Fitting a minibinder to a DUF2958 domain-containing protein

How do you cover a patch of oily side chains when charged groups surround it? Burying leucine, valine and proline is usually favorable, but a charge pulled out of water needs a new partner. That is the problem this site on a DUF2958 domain-containing protein from Alphaproteobacteria poses for a 69-residue, three-helix minibinder.

Target sequence: MPQKLITKAIAGKLISNWDKDGDITPPVARIVSPVGGATWLLLCAKPEDPDIMFGLCDLGMGEPELGYVSLAELKAIRVPVRVRFGNENRKLGELPLERDLYFEATHPLMVYWQAAKDAGRIIEYPDKLKAAAAKLAESAGD

Starting binder: QSFMADFLRYASKPELTKKEREEAIDKAIEELEKALKNGDYYYYDEDGEEITKLYINFLKNLKKEVKKL

Modelled complex:
Amino acid sequence: MPQKLITKAIAGKLISNWDKDGDITPPVARIVSPVGGATWLLLCAKPEDPDIMFGLCDLGMGEPELGYVSLAELKAIRVPVRVRFGNENRKLGELPLERDLYFEATHPLMVYWQAAKDAGRIIEYPDKLKAAAAKLAESAGD
Amino acid sequence: QSFMADFLRYASKPELTKKEREEAIDKAIEELEKALKNGDYYYYDEDGEEITKLYINFLKNLKKEVKKL
Repeated sequence: MPQKLITKAIAGKLISNWDKDGDITPPVARIVSPVGGATWLLLCAKPEDPDIMFGLCDLGMGEPELGYVSLAELKAIRVPVRVRFGNENRKLGELPLERDLYFEATHPLMVYWQAAKDAGRIIEYPDKLKAAAAKLAESAGD
Repeated sequence: QSFMADFLRYASKPELTKKEREEAIDKAIEELEKALKNGDYYYYDEDGEEITKLYINFLKNLKKEVKKL
């Protein structure tokens, strides 16, 4: 069964993170396109207007970015899905974005950002995240 | 993973027969149509009716393509 894109509990956690430092605060939720590779790691939401969220966005085009995103805009996205039969490419319809039900962040948002910059896409492999964390620790310490 | 990504991964397993793929699609449609009929959007956002209809339409189209296999 499909689930809410953002639950009440997730919204509360996003709001509680608003003034927290992304160097030490992990993302709360991972939003994905069902096809095409687009991914969002959401850190926080503005308490007075929780439609305004901040996180790491990767549209699947090699340019992951930190930035603001509207919850209403995410909810409105429709992703065309095509299937190839022989030489024909047929549109089956459109699907909404979905929330990754099994996402548990293992690092602060800025570690995910460093790893994504290095890879050209959001990645979550433990060895890559560990390397990104080490990079950030060296830069901050010096 | 997501609902649709998990479903598509299951329904695309090479060991499934055509009939098994159609049955998986039919079961998913049945559950969504039940939610739509009963107005049971417990797991959906405020636009749960629209999203449910969109999934049903997608799955019906997918079933048409599976029947051609």

Every structure and outcome here comes from computation, not from measured binding. Each trial alters the current lead, the best design so far, and a change is kept only when it yields a new lead.

1. Problem: The binder's Asp6, in helix 1, has no consistent contact with the target. What does removing its charge with Asp6→Asn do? Solution: Predicted stability stays about the same. Asn6 only grazes the target's Tyr102, probably too lightly to matter.

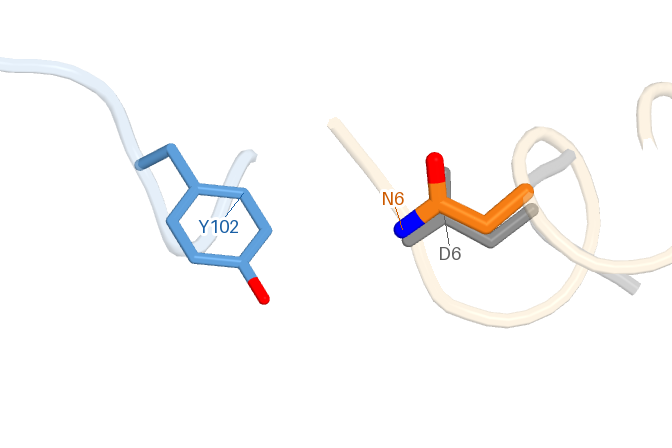
Asp6→Asn with target Tyr102, showing the old side chain in gray, the new one in orange and the target in blue. Each close-up shows one of several predicted models, with close polar atoms joined by dashes; some don't hold up in repeat predictions, and the text doesn't count them.

2. Problem: In binder helix 3, Glu65 lies against the target's Phe85 and Leu92 and forms a salt bridge with its Arg90. How does Glu65→Arg fare? Solution: It is predicted to destabilize the complex. Arg65 still touches Leu92 but loses Phe85 and sits against Arg90. Turning an attraction into a repulsion between positive charges is the likely cost.

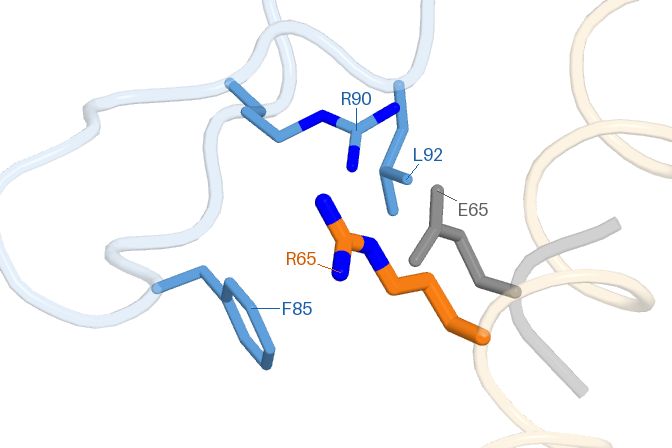
Glu65→Arg with target Phe85, Arg90 and Leu92.

3. Problem: Tyr43, in a binder loop, rests on the target's Gln3 and shares a backbone hydrogen bond with its Lys4. What comes of Tyr43→Trp? Solution: The modelled complex is about as stable as before. Trp43 merely brushes Lys4, which suggests that the original contacts contribute little.

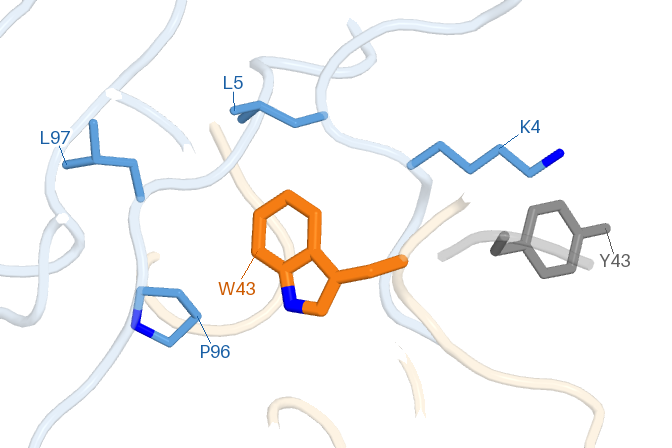
Tyr43→Trp, with the old binder overlaid on the new pose, beside target Lys4, Leu5, Pro96 and Leu97.

4. Problem: The binder's N-terminal Gln1 skims the target from Arg99 to Tyr102. Does Gln1→Glu make a difference? Solution: The prediction hardly moves. Glu1 makes a backbone hydrogen bond to target Asp100, and binder Tyr44 meets target Leu5 and Lys75, yet these additions bring no clear benefit.

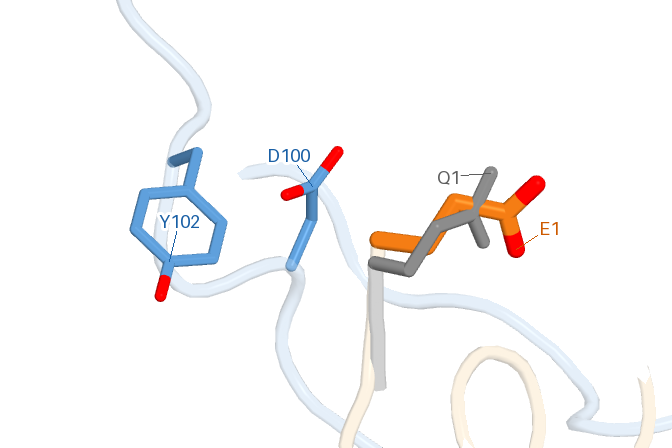
Gln1→Glu with target Asp100 and Tyr102.

5. Problem: Phe58, in binder helix 3, presses against the target's Val81, Leu92 and Leu95. What happens with Phe58→Val? Solution: The change is predicted to stabilize the complex greatly, and this design becomes the current lead. Val58 keeps both leucines and exchanges Val81 for target Gly93. Some packing disappears elsewhere, including binder Leu32 against target Pro2. A plausible reading is that the ring crowds this strand, while compact valine lets the helix sit more comfortably.

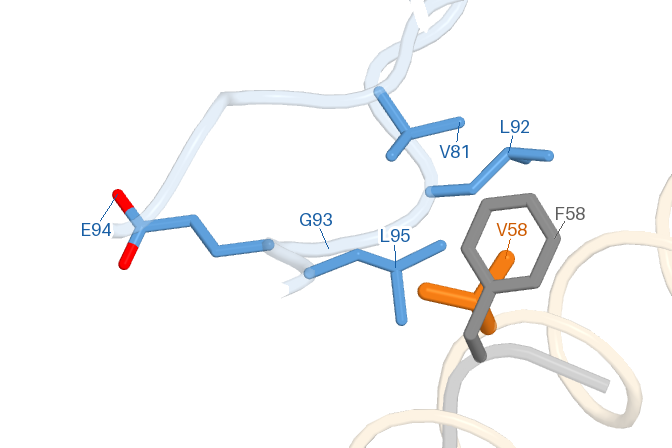
Phe58→Val with target Val81 and Leu92 through Leu95.

6. Problem: The binder's loop residue Tyr42 touches target Met1 and bonds backbone to backbone with target Lys4. What follows from Tyr42→Asp? Solution: Predicted stability is essentially unchanged. Asp42 retains only a faint contact with Lys4. New packing elsewhere, such as binder Tyr44 on target Pro2, may offset the loss.

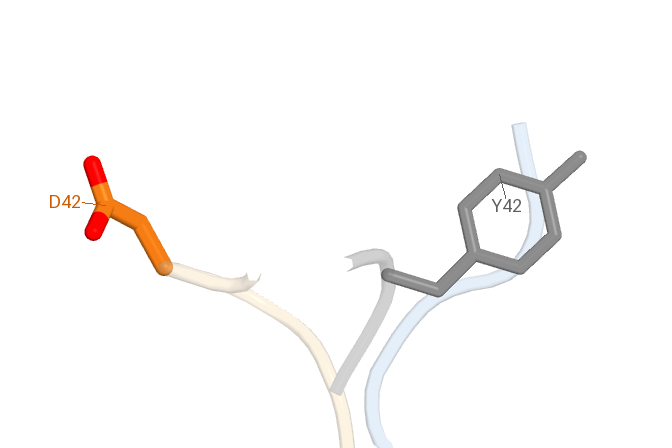
Tyr42→Asp, with the old binder overlaid on the new pose.

7. Problem: The binder's loop residue Tyr44 grazes target Lys4, while its Lys68, in helix 3, lies near the similarly charged target Arg90. What do Tyr44→Ser and Lys68→Asn do together? Solution: The pair is predicted to be neutral. Neither new residue holds a target contact. Removing the like charge brings no evident gain, although the two changes could mask each other.

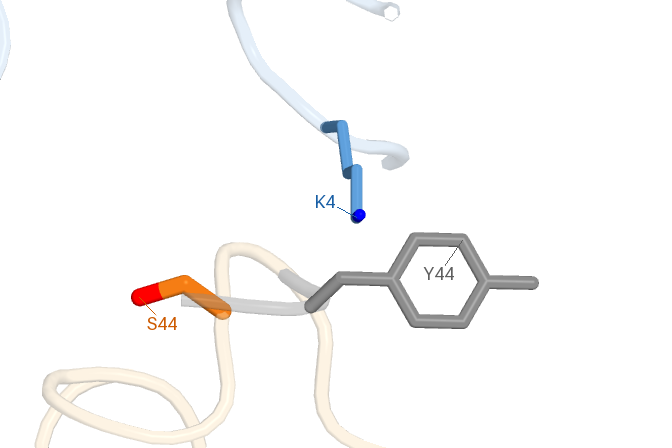
Tyr44→Ser with target Lys4.

8. Problem: The binder's Val58 sits on the target's Leu92, Gly93 and Leu95. How does the complex respond to Val58→Tyr? Solution: Tyrosine is predicted to destabilize it severely. Tyr58 touches target Val81, Leu92 and Leu95, just as phenylalanine did. With both aromatic residues far behind valine, excess bulk is the likeliest explanation.

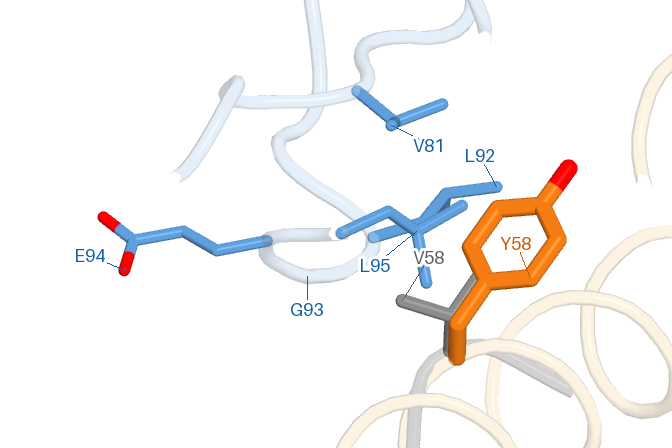
Val58→Tyr with target Val81 and Leu92 through Leu95.

9. Problem: Ala11, in binder helix 1, makes no lasting target contact. What is the effect of Ala11→Val? Solution: Valine is predicted to stabilize the complex and joins Val58 in the current lead. It makes no lasting contact either, so the interface contacts do not explain the gain. Better packing within the binder is one possibility.

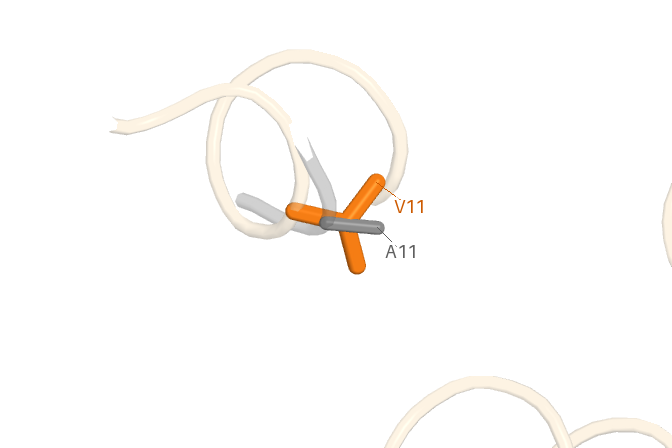
Ala11→Val, with no target residue near enough to draw.

10. Problem: The binder's Tyr43 now leans on target Gln3 and Lys4. What if Tyr43→Leu replaces the ring with a branched chain? Solution: The computed result is about level with the current lead. Leu43 only skims target Pro2, Gln3 and Lys4, so close aromatic packing seems dispensable here.

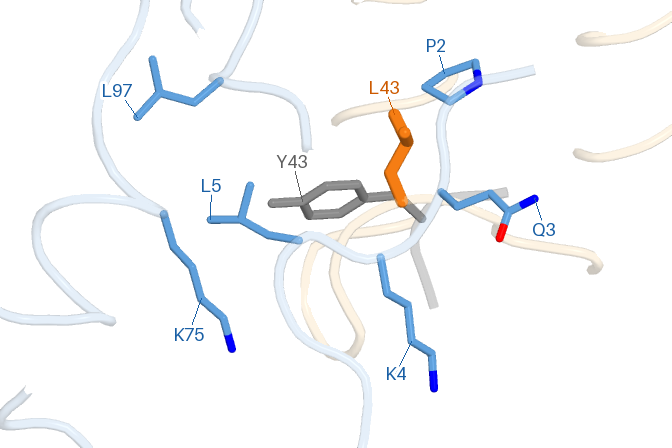
Tyr43→Leu with target Pro2 through Leu5, Lys75 and Leu97.

11. Problem: In the current lead, the backbone of Gln1 hydrogen-bonds to target Asp100. What does Gln1→Met do? Solution: It leaves predicted stability much as it was. The bond survives, as one might expect of an interaction that does not use the side chain.

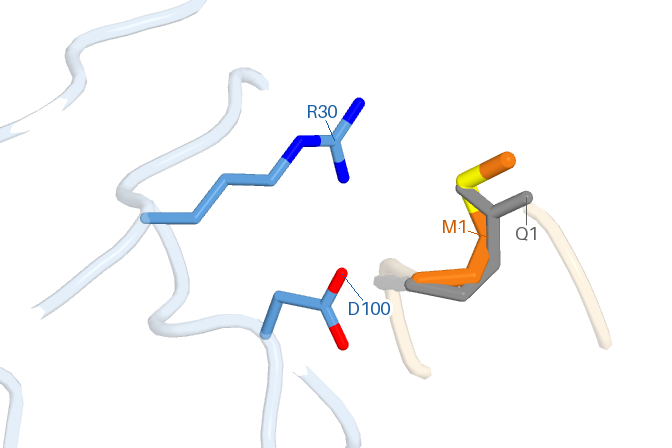
Gln1→Met with target Arg30 and Asp100.

12. Problem: Just before helix 1, the binder's Ser2 hydrogen-bonds to target Glu98. How does Ser2→His turn out? Solution: This change is predicted to destabilize the complex. His2 hydrogen-bonds to target Arg30 and touches Val32 and Asp100, while binder Gln1 reaches target Tyr102. These gains apparently cannot repay the lost bond to Glu98.

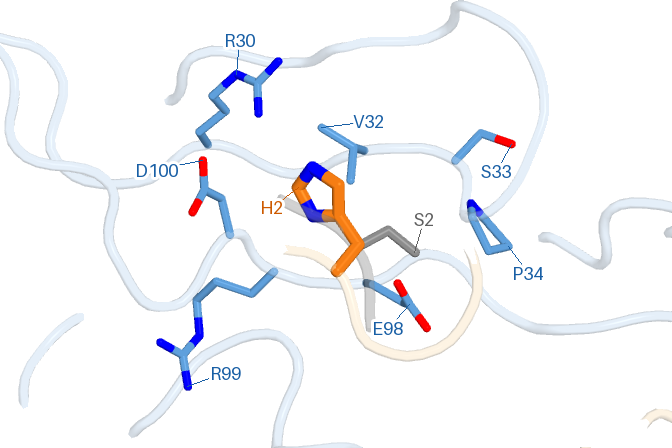
Ser2→His with target residues including Arg30, Val32, Glu98 and Asp100.

13. Problem: With binder Ser2 still bonded to target Glu98 in the current lead, what about Ser2→Asn? Solution: Asparagine is also predicted to destabilize the complex. It loses Glu98 and only brushes target Leu101. Binder Gln1 also loses its bond to target Asp100, though binder Ala5 gains target Pro34. Both replacements suggest that serine's short hydroxyl suits the Glu98 carboxylate.

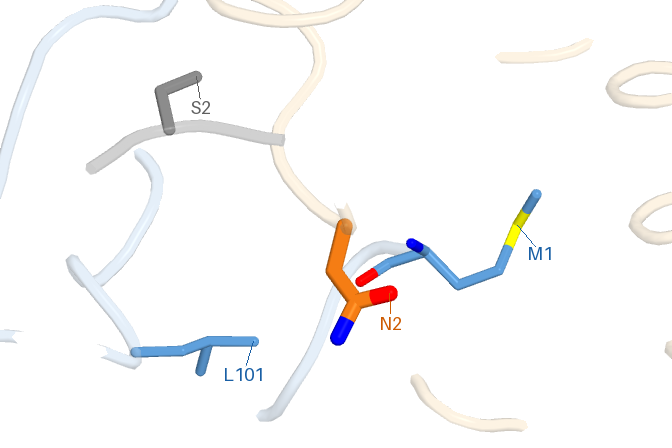
Ser2→Asn, with the old binder overlaid on the new pose, beside target Met1 and Leu101.

14. Problem: Arg21, in binder helix 2, has no regular target partner, while the binder's loop residue Asp45 forms salt bridges with target Lys4 and Lys75. What comes of Arg21→Leu with Asp45→Glu? Solution: Together they are predicted to destabilize the complex. Glu45 keeps Lys4 but loses Lys75, and Leu21 stays off the interface. The missing bridge may be responsible, but an effect of Leu21 on the binder's fold cannot be excluded.

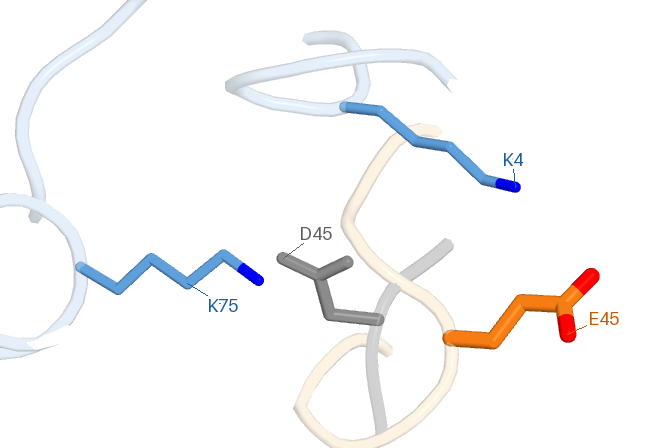
Asp45→Glu with target Lys4 and Lys75.

15. Problem: In binder helix 1, Phe3 covers target Met1 and Pro2, Met4 touches target Leu95, and both backbones hydrogen-bond to target Glu98. How do Phe3→Trp and Met4→Phe fare? Solution: The pair is predicted to stabilize the complex, and both enter the current lead. The old contacts persist, Phe4 adds target Pro34, Val35 and Val81, and binder Leu8 meets target Val83. Broader hydrophobic burial probably helps, though neither change is tested alone.

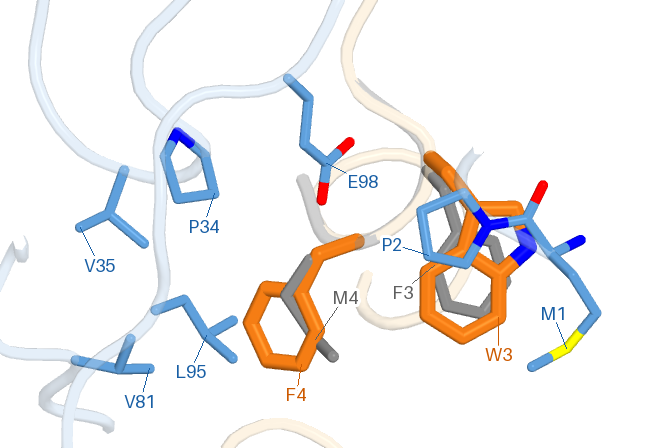
Phe3→Trp and Met4→Phe with target Met1, Pro2, Pro34, Val35, Val81, Leu95 and Glu98.

16. Problem: The binder's Gln1 now lightly touches target Arg30, Val32 and Arg99 through Leu101. What happens when Gln1→Gly removes the side chain? Solution: Modelled stability holds steady. Gly1 makes a backbone hydrogen bond to target Asp100, again suggesting that the side chain matters little.

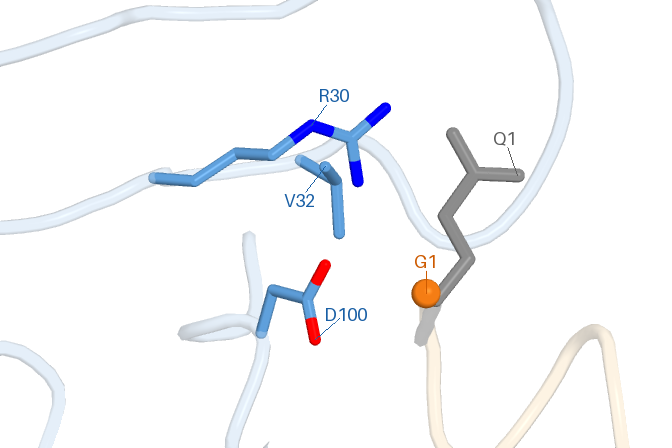
Gln1→Gly with target Arg30, Val32 and Asp100.

17. Problem: The binder's Tyr42 now only skims target Pro2, Gln3 and Lys4. What does Tyr42→Asp do in this setting? Solution: No real shift is predicted. Asp42 lies against Lys4 and forms a salt bridge with it, but the attraction may only just repay the cost of shedding water.

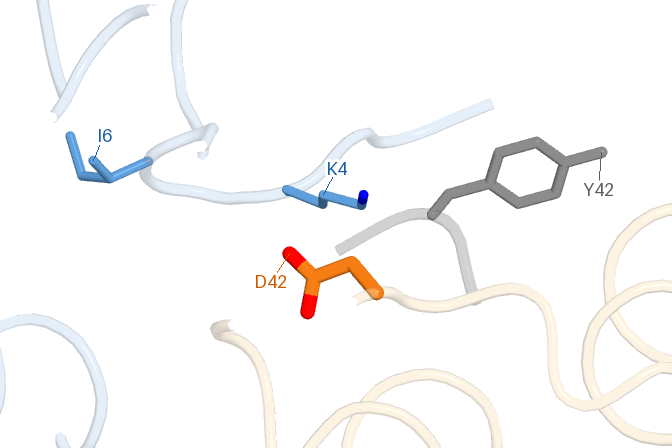
Tyr42→Asp, with the old binder overlaid on the new pose, beside target Lys4 and Ile6.

18. Problem: The binder's Tyr43 currently contacts target Gln3 and Leu5. Does dropping its hydroxyl through Tyr43→Phe matter? Solution: The two designs are predicted to be comparably stable. Phe43 rests on target Pro2 and Gln3, and binder Tyr55 gains packing against target Glu98. The hydroxyl appears unnecessary.

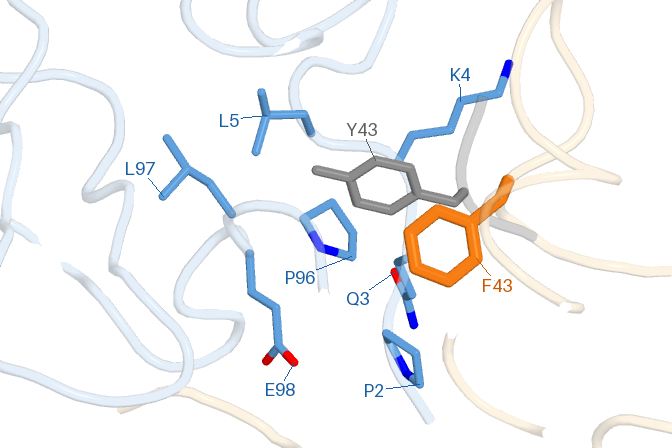
Tyr43→Phe with target Pro2 through Leu5 and Pro96 through Glu98.

19. Problem: The binder's C-terminal Leu69 lies against target Phe85. What is the effect of the polar substitution Leu69→Gln? Solution: It is predicted neither to stabilize nor to destabilize the complex appreciably. Gln69 still touches Phe85, perhaps because its methylene groups can stand in for leucine at the chain's end.

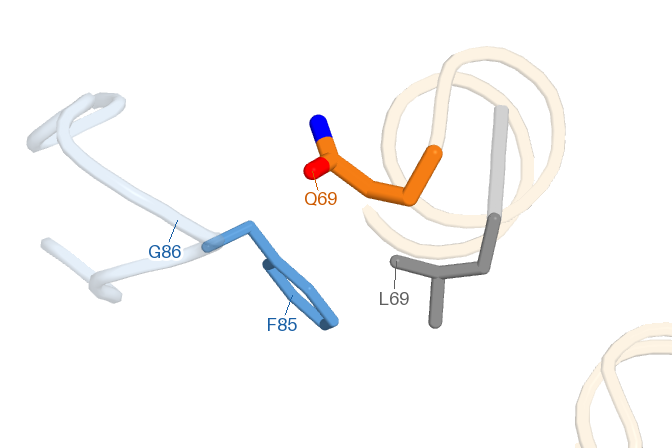
Leu69→Gln with target Phe85 and Gly86.

The best design carries Phe3→Trp, Met4→Phe, Ala11→Val and Phe58→Val. Its complex is predicted to be far more stable than the starting one, and its interface is modelled with confidence.

Final binder: QSWFADFLRYVSKPELTKKEREEAIDKAIEELEKALKNGDYYYYDEDGEEITKLYINVLKNLKKEVKKL

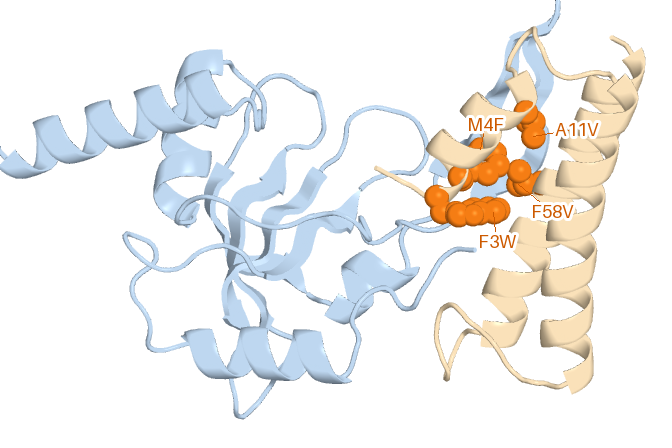
The final complex, with the target in pale blue, the binder in pale orange and the changed side chains as orange spheres.

What does this target want? The predictions favor hydrophobic side chains sized to their surroundings. The clearest case is binder position 58, where compact valine suits the target's Leu92, Gly93 and Leu95. Large rings are favored as a pair in helix 1, with Trp3 over target Met1 and Pro2, and Phe4 among target Pro34, Val35, Val81 and Leu95. Val11 helps without a consistent target contact. The binder's Ile51, Tyr55 and Leu62 extend the modelled hydrophobic surface, though no trial varies them.

Among polar contacts, the predictions favor a small hydroxyl at binder position 2, where serine joins Tyr55 and the backbones of residues 3 and 4 around target Glu98. They also favor keeping the acidic Glu65 opposite target Arg90. Binder Glu50 bridges to target Arg78, and binder Asn61 bonds to the backbone of target Leu92, both untested.

The changes to avoid, by these predictions, are an aromatic ring at binder position 58, histidine or asparagine at 2, arginine at 65, and Leu21 combined with Glu45. Positions 1, 6, 42, 43, 44, 68 and 69 tolerate the replacements tried but show no clear predicted gain from them.